Our target is a bacterial acyl carrier protein, from a family that shuttles growing acyl chains between enzymes. The site we are looking at spans helices and loops, with a hydrophobic patch set among acidic and basic side chains.

Here is the target: MTPEAIRAAVLSILGGIAPEVDLAAIRPDADLRDALDIDSMDFLRFVVRLDERLGVSVPEKDYARVRTLASCIAYLSERGASERGPPRPG

And here is our starting binder, an antibody Fv: VH: EVQLLESGGGLVQPGGSLRLSCAASGFTSSPLLSSWVRQAPGKGLEWVSSILPRGGRTYYADSVKGRFTISRDNSKNTLYLQMNSLRAEDTAVYYCARFEYDRYTGKLGFQVWGQGTTVTVSS VL: QAVLTQPASLSASPGASASLTCTLRSGFSVGRFSIYWYQQKPGSPPQYLLRYFSDSNKQQGSGVPSRFSGSKDASANAGILLISGLQSEDEADYYCMIVDDFKLVFGGGTKLTVL

Structure prediction before any mutation:
Amino acid sequence: MTPEAIRAAVLSILGGIAPEVDLAAIRPDADLRDALDIDSMDFLRFVVRLDERLGVSVPEKDYARVRTLASCIAYLSERGASERGPPRPG
Amino acid sequence: EVQLLESGGGLVQPGGSLRLSCAASGFTSSPLLSSWVRQAPGKGLEWVSSILPRGGRTYYADSVKGRFTISRDNSKNTLYLQMNSLRAEDTAVYYCARFEYDRYTGKLGFQVWGQGTTVTVSS
Amino acid sequence: QAVLTQPASLSASPGASASLTCTLRSGFSVGRFSIYWYQQKPGSPPQYLLRYFSDSNKQQGSGVPSRFSGSKDASANAGILLISGLQSEDEADYYCMIVDDFKLVFGGGTKLTVL
């Protein structure tokens, strides 16, 4: 995926987690937990959604590398992110 | 529909061991976090341990570190708590709880708890 | 480390409202946490009532009446559970909880008596 496509997918995921936040106002280097005012469980939801949507499993040792929008896009590009369909229920 | 069912509680002497199980059924997704919580007689709720969804990271209350081990078996959809070197202060009802994230039902958070299993540590 | 403090007891009359507070220790901001609320009656496990993070990020438990609601008081660094139109069955213990770095932190609980 292009960096632009990865950015769009990441912002889409964040919009589902923090729907009240103006996603266009997020600075690329801002800490996502601070910028979105979200807790550790919301960040864990974000990490799980990255795997489900983009096929990139982020181990806990790499959580620091996905804490900003810019670093997250770079990490996902490096790991070969690709758009995936939603999982089927039940 | 959805259910968490704890088992393995009982009466044990100080220094003894017990293994608790929590069987999950009816869930459509894996939990984001699974936890054990206990309640001593007449007391409040106390967190014991948590395990992340991939089973690689575990977290423990200071009061149980080194004595208790949380684990899970995804093939059996079961959470475990191995309790060694039991003390009188470990006497409690033990609950399992899980953090749900289910986009299809809208369920989010620590909404589902088991009925509890009783551990009594007494001479 | 995070600590939640609740008053040990609270009394209110049937039909009135009760405001249960859950105060987070200084050094932590209540604005950064979802506040979970649980009701527990004698001999029963805790029952989920609701979660409150913000007015746009909250969730009522299934079957929990709308007279139960959550909010935050930023100036007091506290979560609030409001129970309006109190009924005798609302007499119970109430616990608040947050998740801090995957650790569950509980308040000490408030015993609500409906006189």

Binder residues are marked VH or VL, all others belong to the target, and numbering runs sequentially along each chain. Every structure and outcome we discuss is computed rather than measured.

## Trial 1: VL R32A

VL R32A renders the binder less sticky toward the target in the prediction. The arginine forms a salt bridge with target D34, which alanine cannot do. That is a plausible cause, though the variant cannot be placed reliably on the target. The starting design remains the running best.

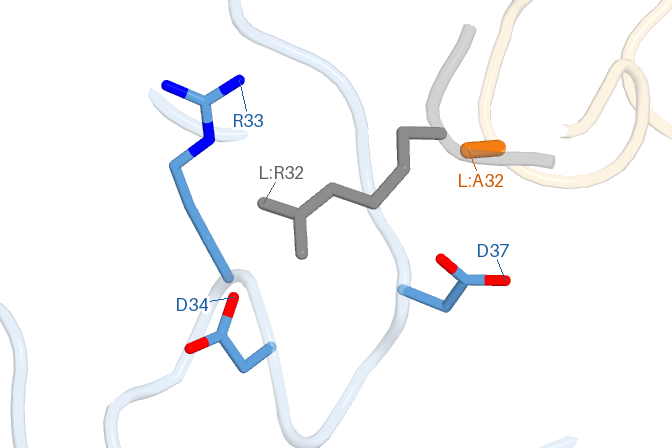
VL R32A beside target R33, D34 and D37, with the old side chain gray, the new one orange and target residues blue. Each close-up shows one of several predicted models, with close polar atoms joined by dashes; some don't hold up in repeat predictions, and the text doesn't count them.

## Trial 2: VH R54N

Here's the takeaway for VH R54N: predicted binding improves. The arginine's hydrogen bond to target S57 goes, and asparagine only grazes that area. The benefit may be indirect: although VH Y59 loses its hydrogen bond to E60, VL D101 gains a salt bridge with R33, and VH Y101 now rests against V48. We keep this replacement.

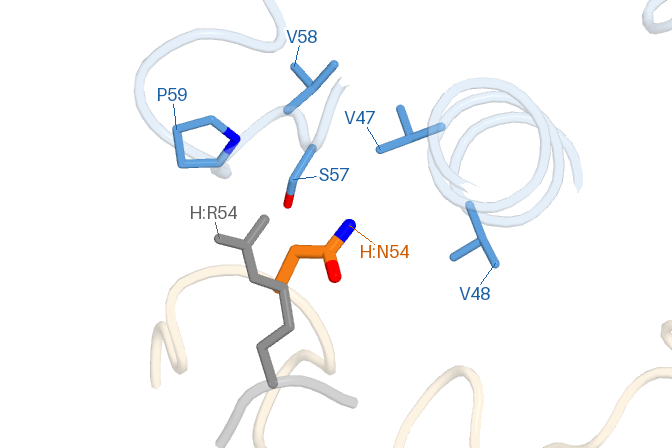
VH R54N with target V47, V48, S57, V58 and P59.

## Trial 3: VL F102H

Introducing VL F102H leaves predicted affinity about the same. Phenylalanine lies against target S40, L44 and Y63. In a shifted pose, histidine meets L44, E60 and Y63, hydrogen-bonding to the last. A more polar ring seems tolerable, but we stay with the running best.

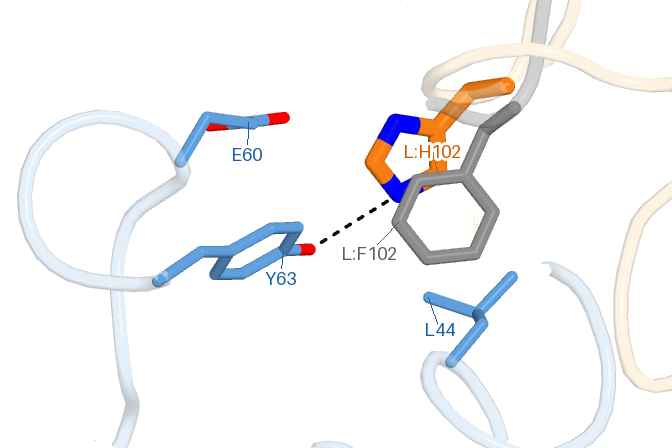
VL F102H near target L44, E60 and Y63, with the old binder laid onto the new pose.

## Trial 4: VL F53K/F102Y

Built from the running best, the VL F53K/F102Y variant is the stronger predicted binder. Lysine trades packing against target D37 and I38 for a salt bridge with E20 and a hydrogen bond to the D37 backbone, sensible chemistry for an acidic patch. Tyrosine keeps S40 and L44, exchanges Y63 for M41, and hydrogen-bonds to S40 through its backbone. Either could be responsible, and both go forward.

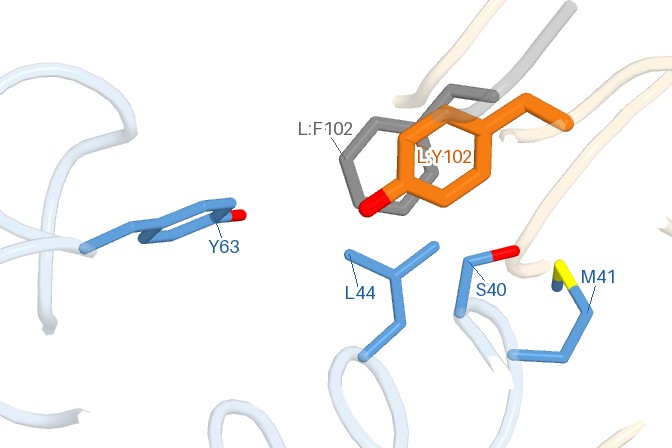
VL F102Y with target S40, M41, L44 and Y63.

## Trial 5: VH R103E/VL D101Y

As modelled, VH R103E/VL D101Y makes the binder far less sticky. The arginine pairs with target E52 while lying against the like-charged R49, and glutamate pairs with R49 instead. VL 101 keeps its backbone hydrogen bond to S40. These contacts don't explain so large a drop, and we keep neither replacement.

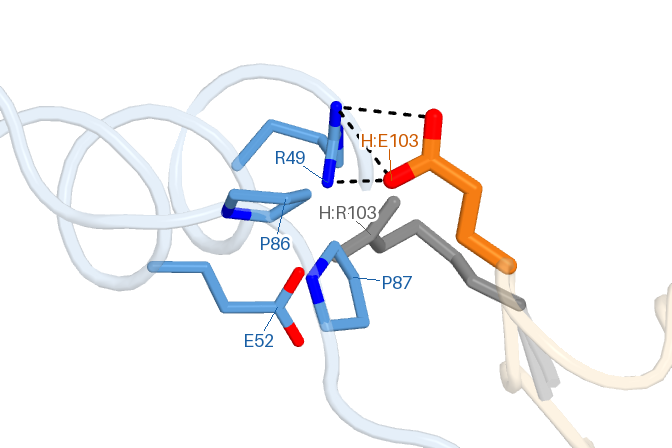
VH R103E with target R49, E52, P86 and P87.

## Trial 6: VH R103A/VL G31R

For VH R103A/VL G31R, the takeaway is that computed binding deteriorates sharply. Alanine is too short to replace the arginine's contacts with target R49 and E52, while VL 31 gains bulk where glycine merely brushes D37. Without a trustworthy pose, both explanations remain guesses. We discard the pair.

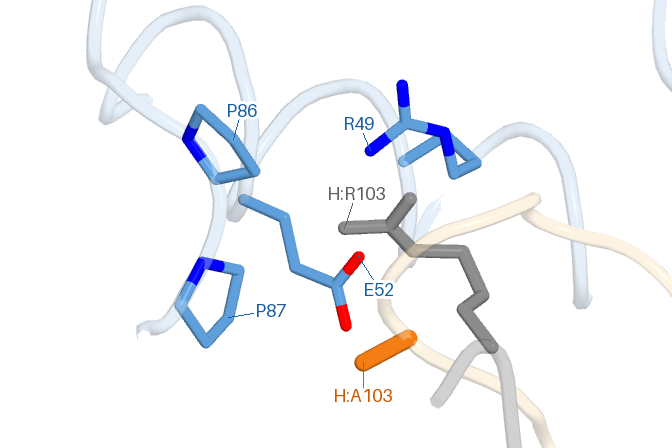
VH R103A laid onto the earlier pose, near target R49, E52, P86 and P87.

## Trial 7: VH L33W/VL R32Y

Introducing VH L33W/VL R32Y greatly lowers expected affinity. Tryptophan keeps leucine's contact with target M41 and adds L44. Tyrosine still lies along D37 to D39, but lacks the arginine's D34 salt bridge and backbone pairing with D39. That echoes trial 1, although tryptophan's bulk may also cost something. Neither stays.

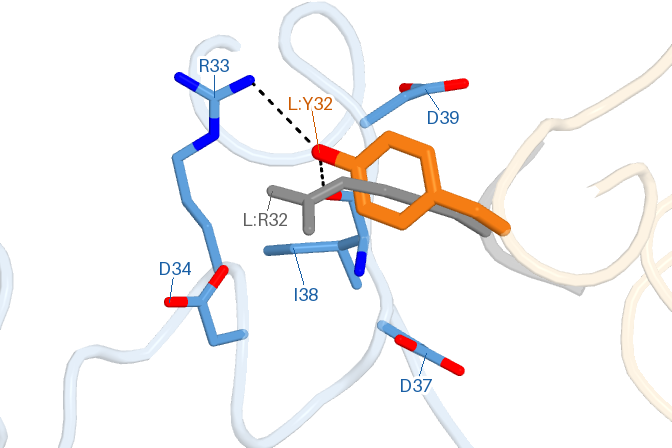
VL R32Y with target R33, D34 and D37 to D39.

## Trial 8: VH R57K/L108E

The VH R57K/L108E variant is predicted to be much weaker than the running best, which stands. Beforehand, the arginine forms a salt bridge with target E60, and the leucine leans on R45. Both new charges look complementary on paper, but the variant has no dependable pose to tell us what happens.

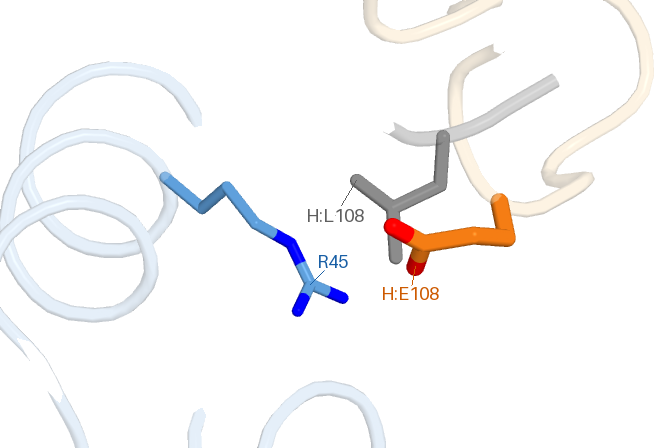
VH L108E laid onto the earlier pose, beside target R45.

## Trial 9: VH L32I/L52I

VH L32I/L52I leaves the modelled binder about as sticky as before. VH 32 keeps target R45 and swaps V48 for M41, while VH 52 extends from L44 to E60 and Y63. Similar hydrophobic side chains apparently do a similar job, so the running best keeps its leucines.

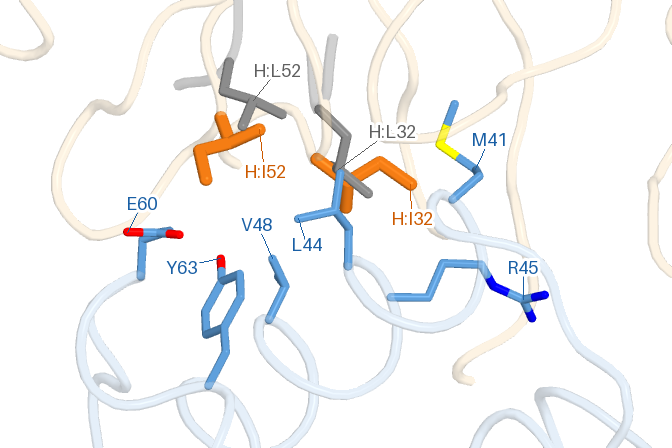
VH L32I/L52I with target M41, L44, R45, V48, E60 and Y63.

## Trial 10: VL F33R/S54Y

With VL F33R/S54Y, predicted binding deteriorates. Phenylalanine covers target D39, whereas arginine finds no stable partner. Tyrosine does more than the serine, resting on E20 and hydrogen-bonding to D37. However, the backbone bonds from VL R32 to D39 and VL D101 to S40 disappear, perhaps outweighing that gain. We drop both replacements.

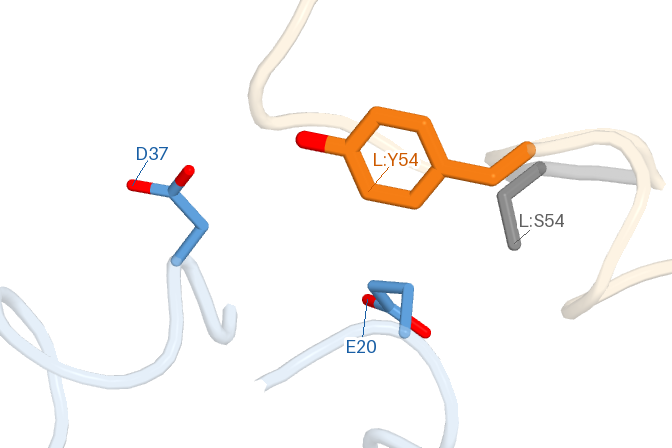
VL S54Y with target E20 and D37.

## Trial 11: VH L108F/VL S29R

Introducing VH L108F/VL S29R raises predicted affinity. The larger phenylalanine keeps leucine's contact with target R45 and also reaches M41. Arginine forms a salt bridge with D37, where serine has no lasting contact, though VL K53 loses its bridge to E20. Better hydrophobic coverage and the new charge pair could each contribute. Both join the running best.

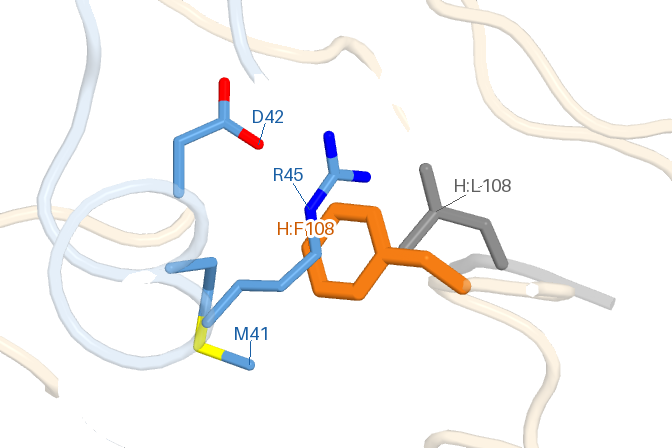
VH L108F with target M41, D42 and R45.

## Trial 12: VL K53Y

Against the running best, VL K53Y is by far the weaker predicted binder. Tyrosine still touches target I38 but loses lysine's hydrogen bond to the D37 backbone. The pose shifts, and VL R29 parts from D37. This acidic region seems to prefer a flexible, positive side chain to a ring, consistent with trial 4. Lysine stays.

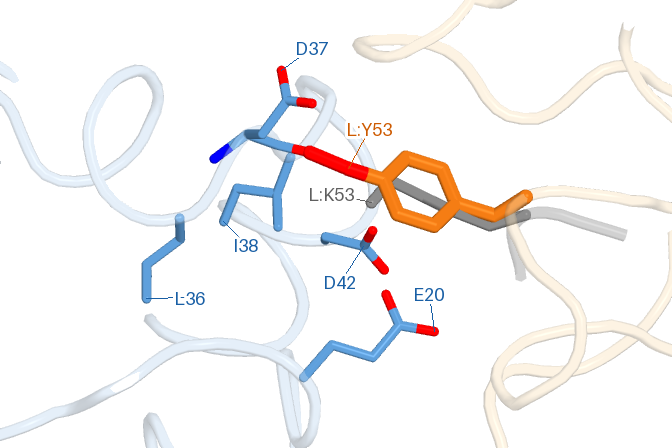
VL K53Y with target E20, L36, D37, I38 and D42.

## Trial 13: VH Y101H/VL R32S

In the prediction, VH Y101H/VL R32S renders the binder much less sticky. Histidine hydrogen-bonds to target E52 but gives up tyrosine's packing across R45, V48 and R49. Serine retains the backbone pairing with D39 and hydrogen-bonds to D37, yet loses D34 and I38. Either loss could matter, and we pass on both replacements.

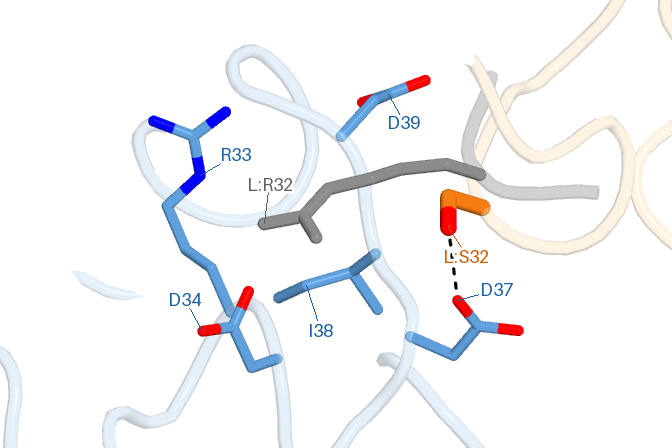
VL R32S with target R33, D34 and D37 to D39.

## Trial 14: VH R103Y

Here's the takeaway for VH R103Y: expected binding falls steeply. In the running best this arginine rests on target P87, and tyrosine lies against R49 instead. Hydrogen bonds from VL to E20 and D42 also vanish. This lone replacement shows that the position matters, though the contacts don't clearly say why. We retain arginine.

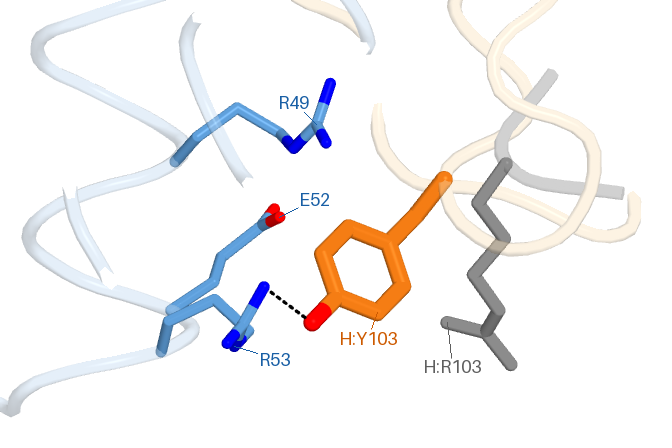
VH R103Y near target R49, E52 and R53, with the old binder laid onto the new pose.

## Trial 15: VH Y101E/VL Y102F

Introducing VH Y101E/VL Y102F roughly preserves computed affinity. Glutamate gives up packing against target V48 and R49 but forms salt bridges with R45 and R49, possibly an even trade. Phenylalanine keeps tyrosine's S40 and L44 contacts and adds M41 and Y63. The running best is unchanged.

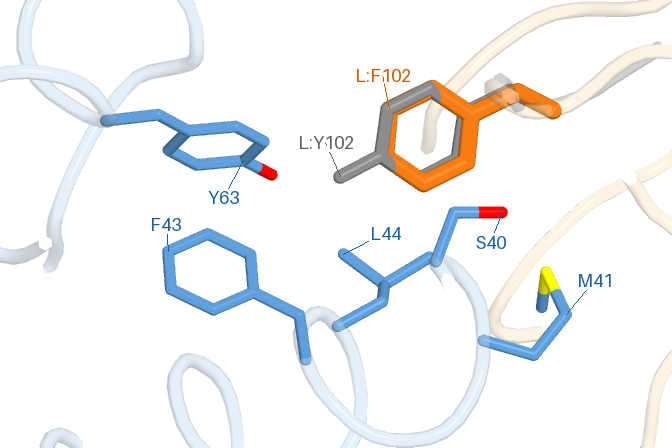
VL Y102F with target S40, M41, F43, L44 and Y63.

## Trial 16: VH Y101L/VL Y36F

The VH Y101L/VL Y36F variant is predicted to be about level with the running best. Leucine covers target R45, V48 and R49 as tyrosine does, suggesting that a ring is optional here. VL 36 loses only a glancing touch on M41. Neither replacement goes forward.

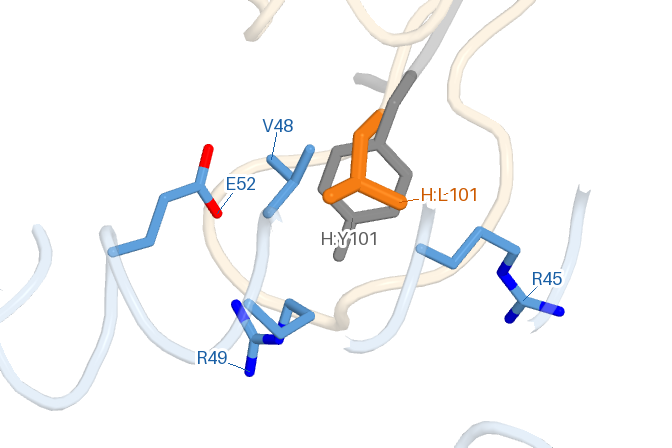
VH Y101L with target R45, V48, R49 and E52.

## Trial 17: VH R57S/VL Y102I

VH R57S/VL Y102I makes the modelled binder far less sticky. Serine still reaches target E60, but with a hydrogen bond in place of a salt bridge. Isoleucine preserves tyrosine's contacts with S40 and L44. The lost charge pair is the likelier cause, though we can't separate it from the lost ring. We keep neither.

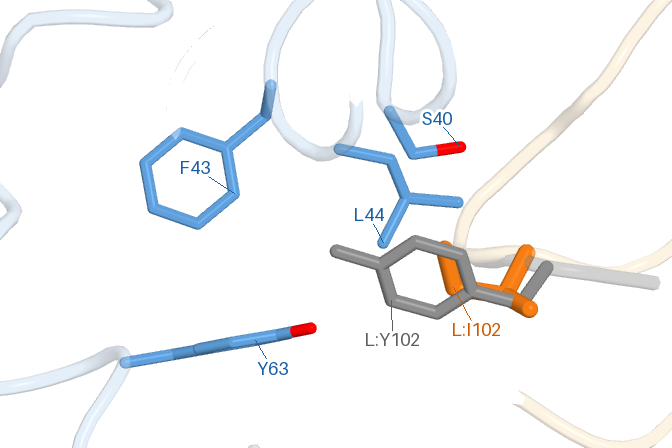
VL Y102I with target S40, F43, L44 and Y63.

## Trial 18: VH F108R/VL R32P

The takeaway for VH F108R/VL R32P is that predicted binding deteriorates severely. At VH 108, packing against target M41 and R45 gives way to a positive charge near R45, which probably repels. Proline holds D37, I38 and the backbone pairing with D39, but forfeits the D34 salt bridge. The running best stands.

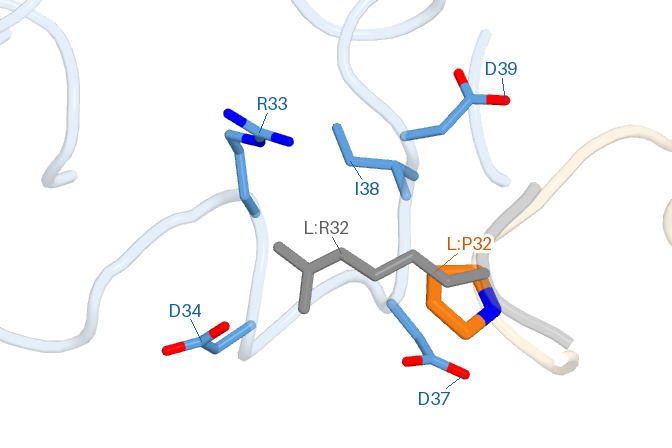
VL R32P with target R33, D34 and D37 to D39.

## The resulting design

Our overall best comes from trial 11 and carries VH R54N/L108F with VL S29R/F53K/F102Y. It is predicted to bind far better than the start, through a confidently modelled interface.

Here is its sequence: VH: EVQLLESGGGLVQPGGSLRLSCAASGFTSSPLLSSWVRQAPGKGLEWVSSILPNGGRTYYADSVKGRFTISRDNSKNTLYLQMNSLRAEDTAVYYCARFEYDRYTGKFGFQVWGQGTTVTVSS VL: QAVLTQPASLSASPGASASLTCTLRSGFRVGRFSIYWYQQKPGSPPQYLLRYKSDSNKQQGSGVPSRFSGSKDASANAGILLISGLQSEDEADYYCMIVDDYKLVFGGGTKLTVL

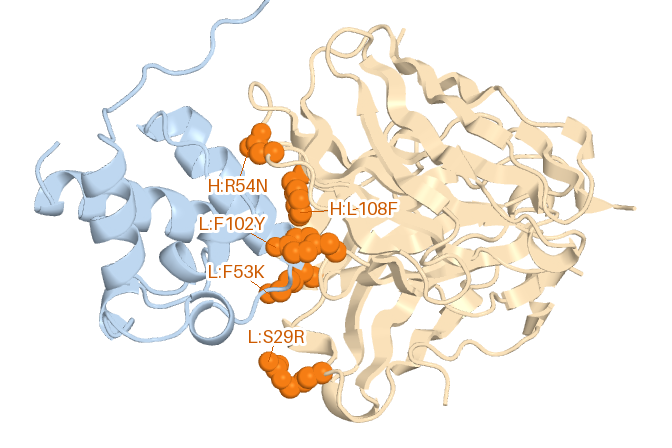
The whole final complex, with the target pale blue, the binder pale orange and side chains that differ from the start as orange spheres.

So what does this target want? Along its acidic stretch around D34 and D37, the predictions favor long, positive side chains: VL R32 and VL K53, each backed by a lone replacement, and perhaps VL R29. They also appear to favor VH R57 opposite E60. At VH 103 they prefer arginine to every variant tried, for unclear reasons, while at VH 54 they prefer the smaller asparagine.

Around target M41, L44 and R45, the predictions favor hydrophobic cover: leucine or isoleucine at VH 32 and VH 52, phenylalanine at VH 108, and a ring at VL 102. VH 101 seems to accept either packing against R45 and R49 or pairing with their charges.

They argue against giving up the D34 salt bridge and, on the evidence of paired replacements, against charging VH 108 or VL 33. And they caution us that a new salt bridge is no guarantee of improvement, so always ask what the old side chain is already doing.